# Substitutions in a minibinder against a DNA polymerase beta domain protein

Target, a DNA polymerase beta domain protein region from Alicyclobacillaceae: MVYTADQVNQAVQEYLEKTLPSAPDIEEVWLFGSYANGTPHENSDIDLAVVSPRFAEDYPAAVSALAKAVWDIEAPIQIHGFTREDFETEILGAEIRRTGKCVYKRH

Starting binder, 85 residues: MSEKEKKFYLVLKETKKKIRNLKKELKKAKSNKEKRVIYRIMFSLLSYVIERAEALVKEGMDDDILKKLKEEFKEVQREYFEVSQ

Predicted structure:
């Protein structure tokens, strides 16, 4: 199933609403990949980059914790974790900032 | 088997396929930096199916699959640690 832009936006907002109360250290969330680039196909994931210092301490534990809300959402959200440093210095982080959409930024 | 359990096994099948492909990419990777990126994707995939399996086990599903998934997660953690040092 290919999701519409409105369905993607609704799924992302539901994820943020369920996740942010228990994860105040999330600095930014970005939509990237095929849904951000307008090239989705039937099996495409909704790719979210999550920027948080928690990924520096225990990456596997951090991604597990942030994946909990995804099951309750009727959309194929895939979580990708970054520290601020990795997001700023990695090739994938640069691509996300170039072609992606920032969907949450901590004030 | 319940509808939730049927959905879980479909997701599990797709996850196993993605992990097989990532393992092929891991063999081709030329740097520890490339390997770390691949392992991080594996953690994302495994975390999702583990959390769903835990919920289903609480509802009465047999825990054999959950145990196997947790063992695979730990093996990926050990490999990730090795390329992160």
């Amino acid at each position: 199933m290919v999701y519409t832009a409105d369905q993607v936006n609704q799924a992302v907002q539901e994820y943020l609403e369920k996740t942010l109360p228990s994860a105040p250290d999330i600095e930014e969330v970005w939509l990237f990949g095929s849904y951000a680039n307008g090239t989705p196909h039937e099996n495409s994931d909704i790719d979210l980059a999550v920027v948080s210092p928690r990924f520096a301490e225990d990456y596997p534990a951090a991604v597990s914790a942030l994946a909990k809300a995804v099951w309750d959402i009727e959309a194929p959200i895939q979580i990708h974790g970054f520290t601020r440093e990795d997001f700023e210095t990695e090739i994938l982080g640069a691509e996300i900032r170039r072609t992606g959409k920032c969907v949450y930024k901590r004030h | 088997m319940s509808e939730k359990e049927k959905k879980f096994y479909l997701v599990l099948k797709e996850t196993k396929k993605k992990i097989r492909n990532l393992k092929k990419e891991l063999k081709k990777a030329k740097s520890n930096k490339e390997k770390r990126v691949i392992y991080r994707i594996m953690f994302s995939l495994l975390s999702y199916v583990i959390e769903r399996a835990e919920a289903l086990v609480k509802e009465g599903m047999d825990d054999d699959i959950l145990k196997k998934l947790k063992e695979e997660f730990k093996e990926v953690q050990r490999e990730y640690f090795e390329v992160s040092q």

The site on the target comprised a helical stretch from Tyr59 to Trp71, a strand from Ile77 to His80, and nearby residues including Asp45, Asp58 and Asp86. The binder faced it mainly with helix 2, while helix 3 rested on the target's Pro60 and helix 1 reached its Asp45 and Glu74. Every structure and binding outcome here was computed by a predictive model, and none was measured in an assay.

## The Tyr59 region and helix 1

The first design put p.Arg40Lys on the binder, and predicted binding was about level with the starting design. In helix 2, Arg40 had lain against the target's Tyr59 and formed salt bridges with its Asp86 and Glu90. Lysine, also long and positive, kept Tyr59 and Asp86, which suggested that the Glu90 bridge was dispensable. The starting sequence remained the best design so far.

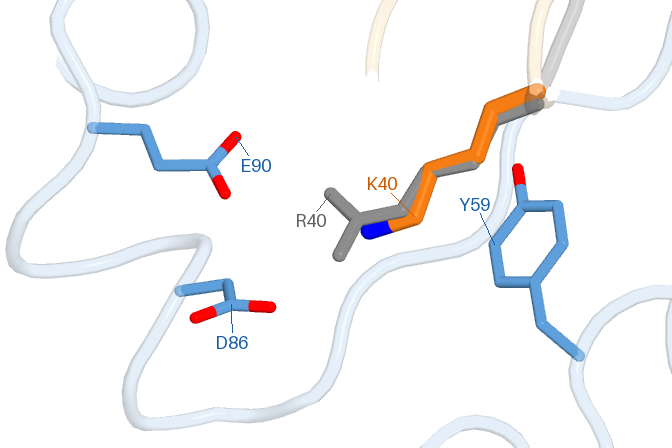
Binder p.Arg40Lys near the target's Tyr59, Asp86 and Glu90, with the old side chain in gray, the new one in orange and target residues in blue. Dashes in these pictures mark polar contacts in a single prediction; some don't hold up in repeat predictions, and the text doesn't count them.

With p.Arg40Gln and p.Phe43Leu together, predicted affinity diminished. Phe43, a turn further along helix 2, had packed against the target's Tyr59 and Pro60. The pair removed both a positive charge and an aromatic ring from this region, and the model could not place the binder with confidence. Either substitution might have been responsible.

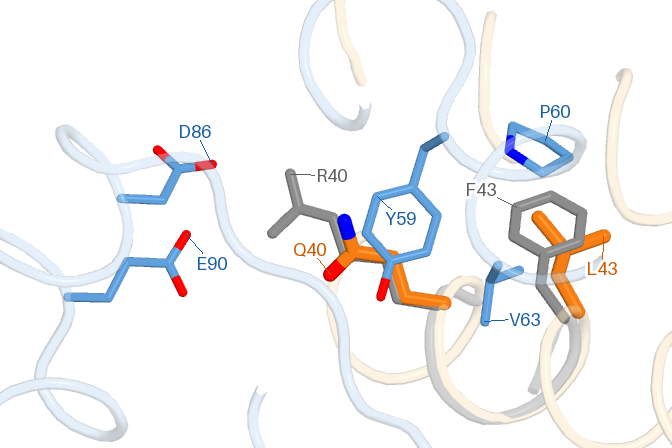
Binder p.Arg40Gln and p.Phe43Leu, overlaid on the earlier design's pose, near target Tyr59, Pro60, Asp86 and Glu90.

The takeaway for p.Arg40Trp was that modelled binding deteriorated. No reliable pose emerged. Tryptophan can stack against tyrosine, but it is bulky and uncharged, so a position between the target's Tyr59 and its acidic residues probably suited a flexible, positive side chain better.

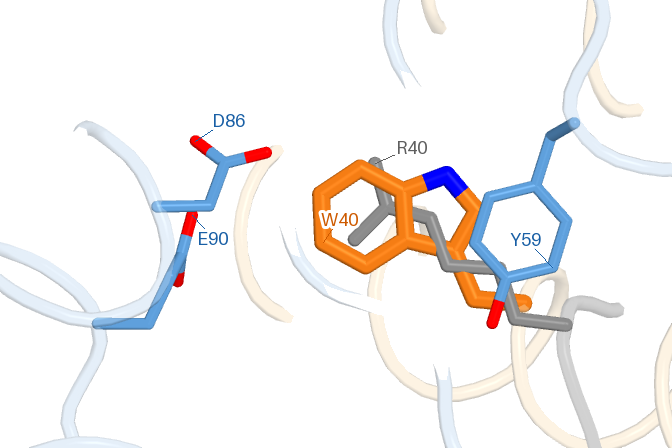
Binder p.Arg40Trp beside target Tyr59, Asp86 and Glu90.

With p.Lys7Ile and p.Lys18Ser on the binder, predicted binding went down. These helix 1 lysines had formed salt bridges, Lys7 with the target's Glu74 and Lys18 with its Asp45. Neither replacement could pair with a carboxylate, and the pose became uncertain, though the two effects could not be separated.

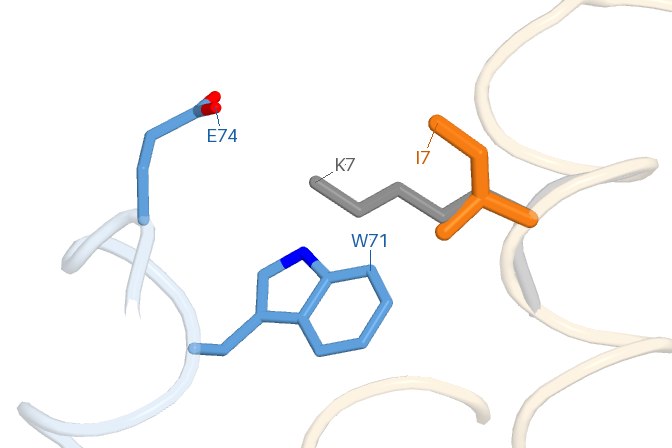
Binder p.Lys7Ile, overlaid on the earlier design's pose, near target Trp71 and Glu74.

## The middle of helix 2

For p.Ser47Gly, computed affinity fell below that of the best design so far, still the starting sequence. Ser47 had rested against the target's Ser64, and with glycine there was no trustworthy pose. Glycine offers no side chain for packing and makes a helix more flexible, either of which could have hurt.

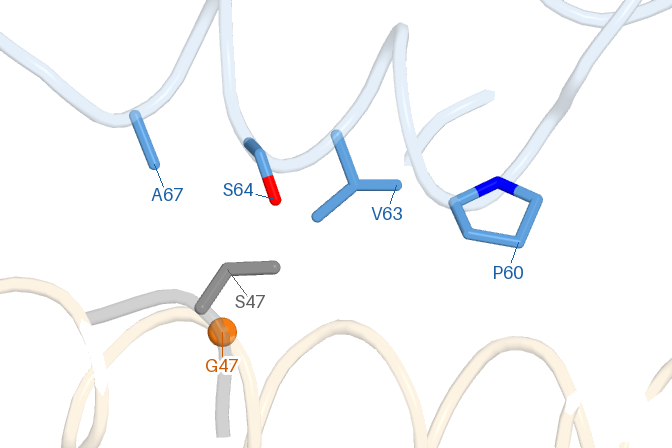
Binder p.Ser47Gly opposite target Pro60, Val63, Ser64 and Ala67.

The verdict on p.Ser47Ala was that predicted binding improved. In place of serine's contact with the target's Ser64, alanine only grazed its Ala67, while the binder's Tyr48 gained packing against the target's Ile77. Alanine is small, nonpolar and favors helices, so it may have steadied helix 2 and let its neighbors settle. This became the best design so far, and Ala47 was carried forward.

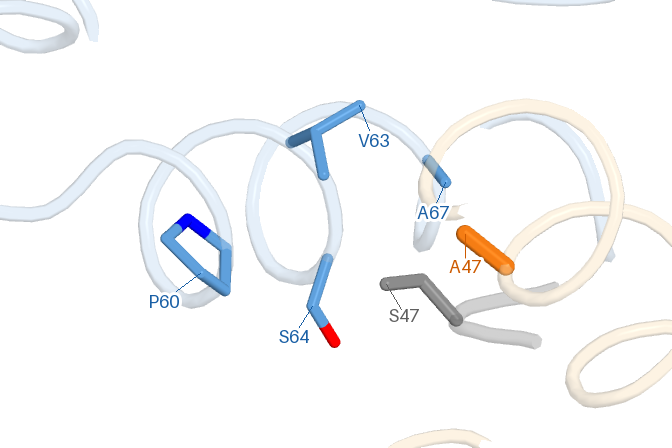
Binder p.Ser47Ala opposite target Pro60, Val63, Ser64 and Ala67.

Placing p.Phe43Tyr on the binder sent predicted binding sharply down. Phenylalanine had packed on the target's Tyr59 and Pro60, whereas the tyrosine design could not be docked confidently. The only addition was a hydroxyl, which may have lacked room or a hydrogen-bonding partner in this nonpolar patch.

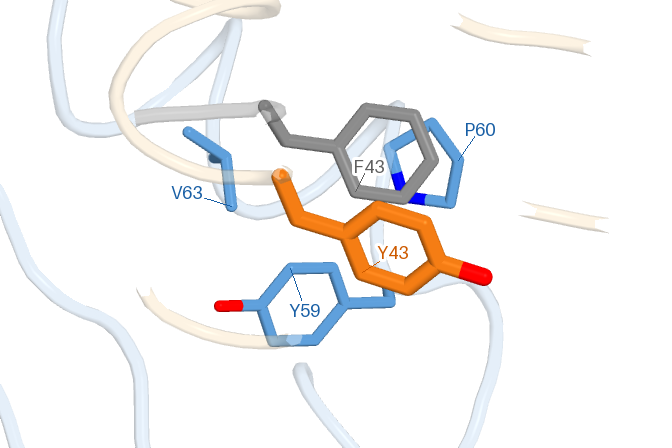
Binder p.Phe43Tyr next to target Tyr59, Pro60 and Val63.

## Around Val70 and Trp71

With p.Arg52Lys, predicted affinity improved greatly over the best design so far. Arg52, in helix 2, had lain on the target's Trp71 at the start but held no stable contact in the Ala47 design. Lysine formed hydrogen bonds to the backbone of the target's Val70 and Ile73, and the binder's Glu51 gained packing on Trp71.

Backbone carbonyls at the end of a helix often lack partners, and lysine's compact amino group plausibly fitted among them better than arginine's broad, flat tip. Lys52 joined Ala47 in the best design so far.

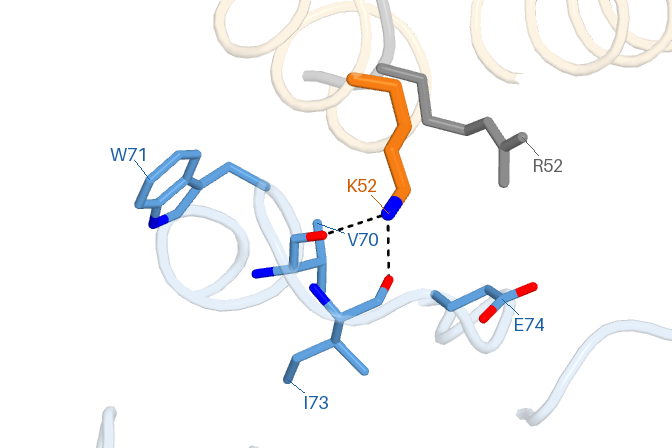
Binder p.Arg52Lys near target Val70, Trp71, Ile73 and Glu74.

The upshot of p.Glu14Lys with p.Tyr48Val was weaker modelled binding. In helix 1, Glu14 had only brushed the target's Asn43, and Lys14 found no lasting partner. In helix 2, Tyr48 had spanned the target's Val70, Pro76 and Gln78, of which valine reached only Val70.

Elsewhere, the binder's Glu51 came off Trp71, its Lys52 lost the bond to Ile73, and its Phe81 left Pro60. Losing the large ring seemed the likelier cause, but neither substitution was tested alone.

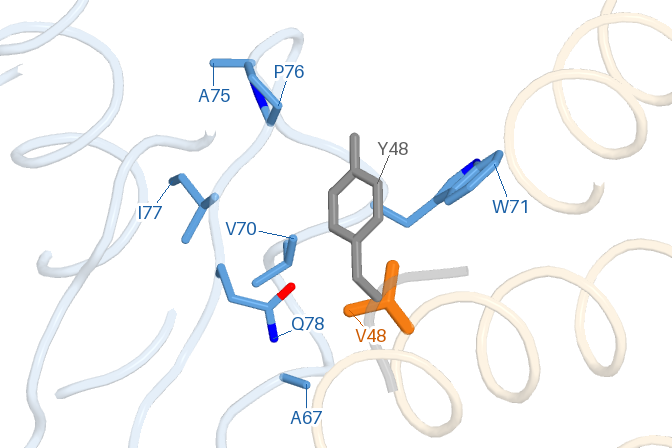
Binder p.Tyr48Val among target Val70, Pro76, Ile77 and Gln78.

With p.Glu51Lys on the binder, computed binding dropped steeply. Glu51, in helix 2, had packed against the target's Ala67, Lys68, Val70 and Trp71 and formed a salt bridge with Lys68. Lysine kept much of that packing but lost Val70 and the bridge, and the binder's Phe81 again left Pro60. Placing a positive charge beside the target's Lys68 probably turned attraction into repulsion.

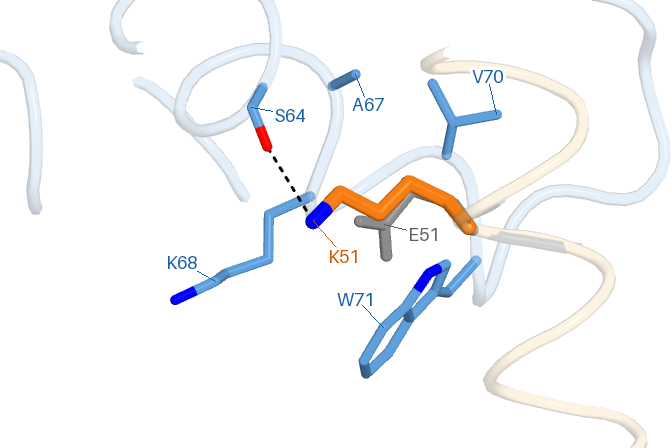
Binder p.Glu51Lys facing target Ala67, Lys68, Val70 and Trp71.

For p.Glu51Asp, predicted affinity was greatly diminished, and the model settled on no dependable pose. Aspartate kept the negative charge, but it is one methylene shorter and less favorable in a helix. Charge alone thus seemed insufficient: glutamate's length probably let it pack along the target's helix while pairing with Lys68.

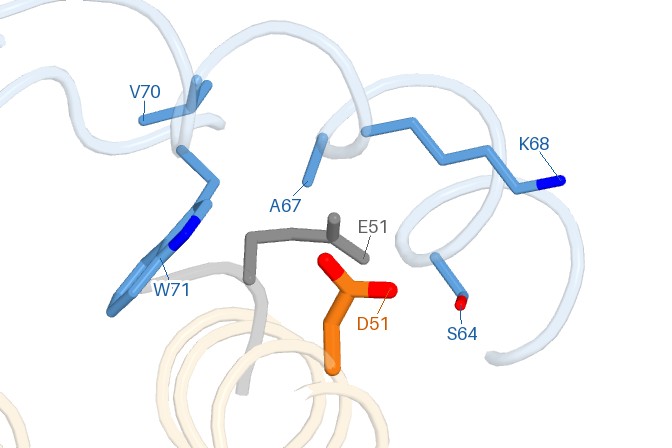
Binder p.Glu51Asp facing target Ala67, Lys68, Val70 and Trp71.

The takeaway for p.Lys52Met was that expected binding deteriorated badly. Methionine lay against the target's Trp71 instead of bonding to the Val70 and Ile73 backbone. The binder also lost the contacts of Tyr48 with Pro76, Glu51 with Trp71 and Phe81 with Pro60. Methionine is roughly lysine's size but has no side-chain hydrogen-bond donor, which pointed to the amino group as the important feature.

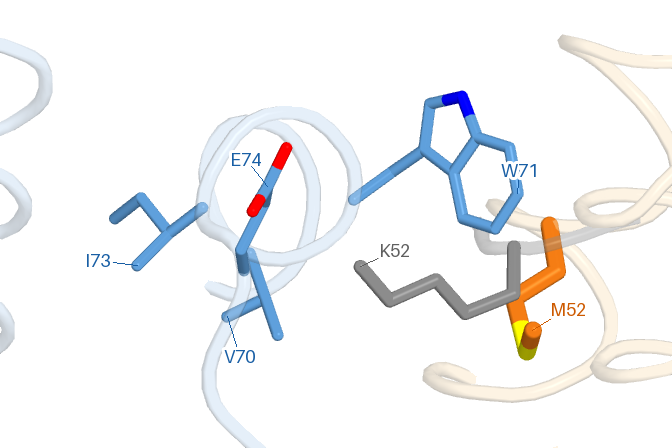
Binder p.Lys52Met near target Val70, Trp71, Ile73 and Glu74.

## The Pro60 patch and the Glu74 edge

Combining p.Arg40Gln and p.Phe43His on the binder left predicted binding far below the best design so far. Arg40 by now only packed on the target's Tyr59, while Phe43 covered Tyr59 and Pro60. The new design had no convincing pose. Histidine is smaller and more polar than phenylalanine and may have suited the patch poorly, but the glutamine could have shared the blame.

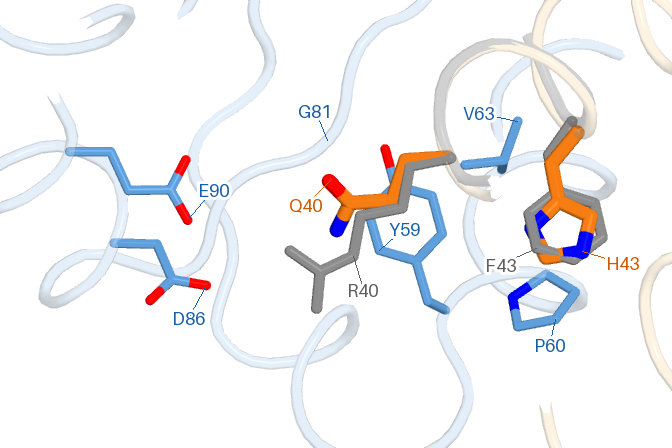
Binder p.Arg40Gln and p.Phe43His, overlaid on the earlier design's pose, near target Tyr59, Pro60, Val63 and Asp86.

With p.Phe81Tyr, computed affinity improved. In helix 3, Phe81 had packed on the target's Pro60. Tyrosine preserved that contact and also packed against the target's Asp58 and formed a hydrogen bond with it. The same change had fared badly at binder position 43, and the likely difference was that here the hydroxyl had a partner. Tyr81 was added to Ala47 and Lys52 in the best design so far.

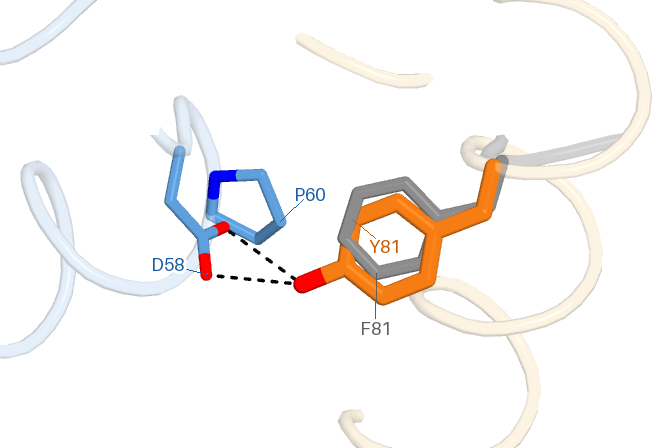
Binder p.Phe81Tyr beside target Asp58 and Pro60.

Tested alone, p.Lys7Ile made predicted binding deteriorate. By this stage, the binder's Lys7 made only glancing contact with the target's Tyr3 and Glu74, and isoleucine made none consistently. So small a change in contacts hardly explained the result, although longer-range attraction to Glu74 may have been lost.

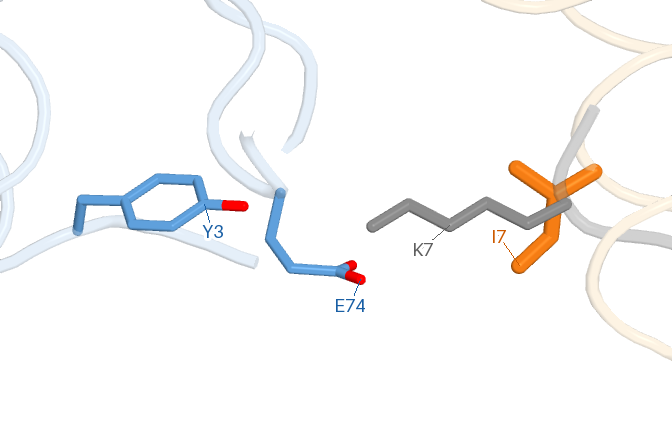
Binder p.Lys7Ile near target Tyr3 and Glu74.

With p.Gln77Leu on the binder, modelled binding was far down. Gln77, in helix 3, had packed against the target's Pro60, and the leucine design could not be positioned reliably. A more hydrophobic residue might seem a natural partner for proline, but leucine's branched shape or its lack of a polar tip may have fitted poorly. The contacts left the cause open.

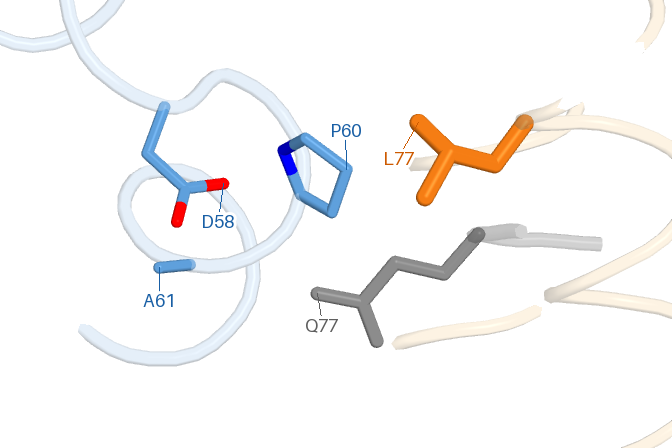
Binder p.Gln77Leu near target Asp58, Pro60 and Ala61.

## Along the face of helix 2

For p.Glu51Ser with p.Lys52Gln, predicted affinity diminished versus the best design so far. Of Glu51's partners on the target, serine kept only Trp71, giving up the Lys68 salt bridge. Gln52 made no persistent contact in place of lysine's backbone hydrogen bonds, and the binder's Tyr48 lost Val70.

New contacts did appear: the binder's Lys4 formed a salt bridge with Glu74, its Ser44 a hydrogen bond with Gln78, and its Glu54 packed on Trp71. These may have cushioned the loss, which was milder than with the unfavorable single substitutions at 51 and 52.

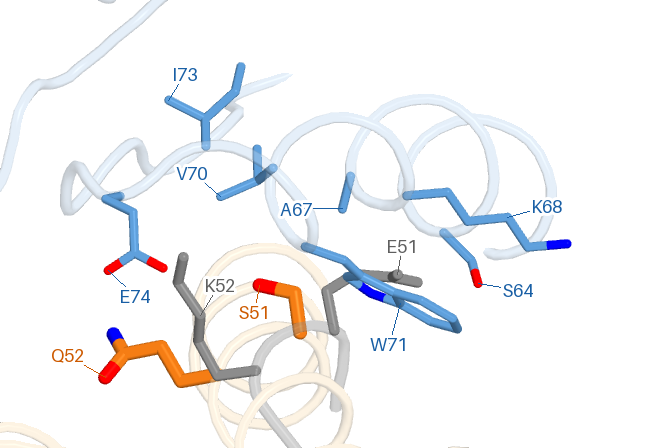
Binder p.Glu51Ser and p.Lys52Gln near target Lys68, Val70, Trp71 and Ile73.

The verdict on p.Ala47Asp was much poorer predicted binding. Ala47 had lightly touched the target's Val63 and Ala67, and aspartate left the pose unresolved. A carboxylate facing these nonpolar residues would have had to shed water with little compensation. Together with the glycine and serine results, this suggested a place for a small, nonpolar, helix-favoring side chain.

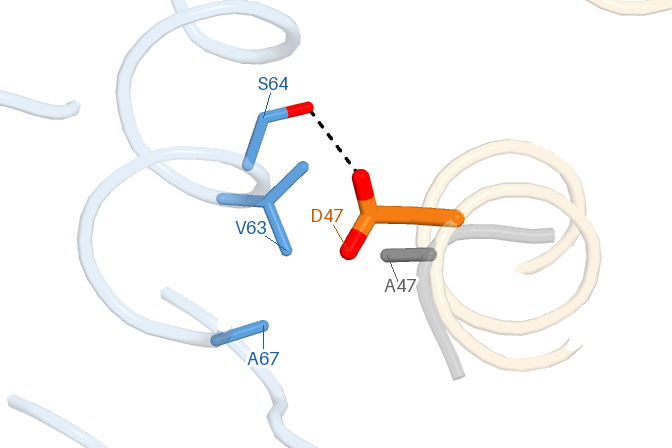
Binder p.Ala47Asp opposite target Val63, Ser64 and Ala67.

With p.Arg40Lys and p.Leu45Lys on the binder, predicted binding went up. Lys40 packed on the target's Tyr59 as arginine had. The binder's Leu45 had scarcely reached the target's Gln78, whereas Lys45 formed a salt bridge with the target's Asp45. The binder's Tyr48 lost its contact with Ile77.

The new bridge was a plausible source of the gain, since p.Arg40Lys alone had been neutral. That test used an earlier background, however, and p.Leu45Lys was never tried by itself. Both substitutions were kept.

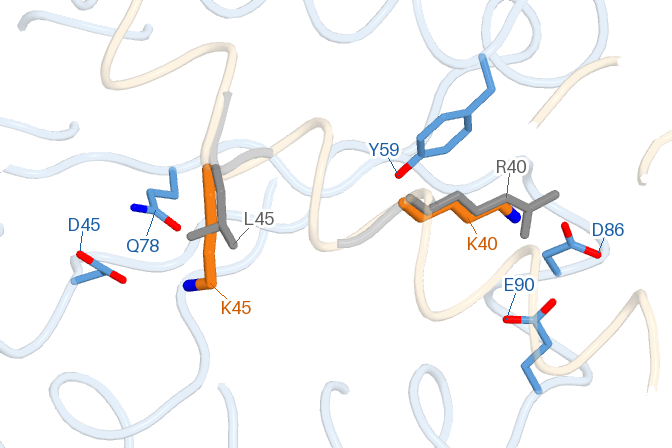
Binder p.Arg40Lys and p.Leu45Lys near target Asp45, Tyr59, Gln78 and Asp86.

## The assembled interface

The best design overall carried p.Arg40Lys, p.Leu45Lys, p.Ser47Ala, p.Arg52Lys and p.Phe81Tyr. It was predicted to bind far better than the starting design, with a confidently modelled interface.

Final binder: MSEKEKKFYLVLKETKKKIRNLKKELKKAKSNKEKRVIYKIMFSKLAYVIEKAEALVKEGMDDDILKKLKEEFKEVQREYYEVSQ

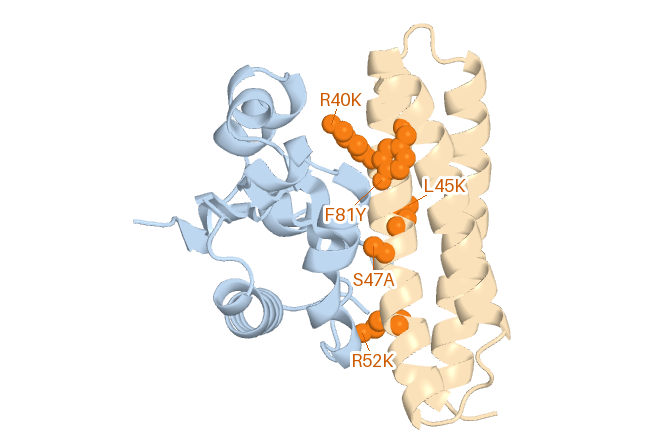
The whole final complex, with the target in pale blue, the binder in pale orange and side chains that differ from the start as orange spheres.

Around the target's Tyr59 and Pro60, the predictions favored aromatic packing with polar groups placed where they had partners: on the binder, phenylalanine at 43, glutamine at 77 and tyrosine at 81, bonded to the target's Asp58. Position 40 accepted lysine or arginine. The binder's Phe73 and Tyr80 also packed in this region, but were never varied.

Along the rest of helix 2, the predictions favored alanine at 47, glutamate at 51 to pair with the target's Lys68, and lysine at 52 to bond with its Val70 and Ile73 backbone. Paired substitutions gave more tentative support to tyrosine at 48, across the target's Val70, Pro76 and Gln78, and to lysine at 45, facing its Asp45. The binder's Ser44, bonded to the target's Ile79 backbone, and its Ala55 and Lys58, on Trp71, contributed untested contacts.

On the binder, the predictions argued against tryptophan at 40, an added hydroxyl at 43, glycine or aspartate at 47, and a shorter or positive side chain at 51. They also disfavored hydrophobic replacements for Lys7, Lys52 and Gln77. Overall, they favored side chains whose length and shape let them pack closely while bringing any polar tip to a matching group on the target.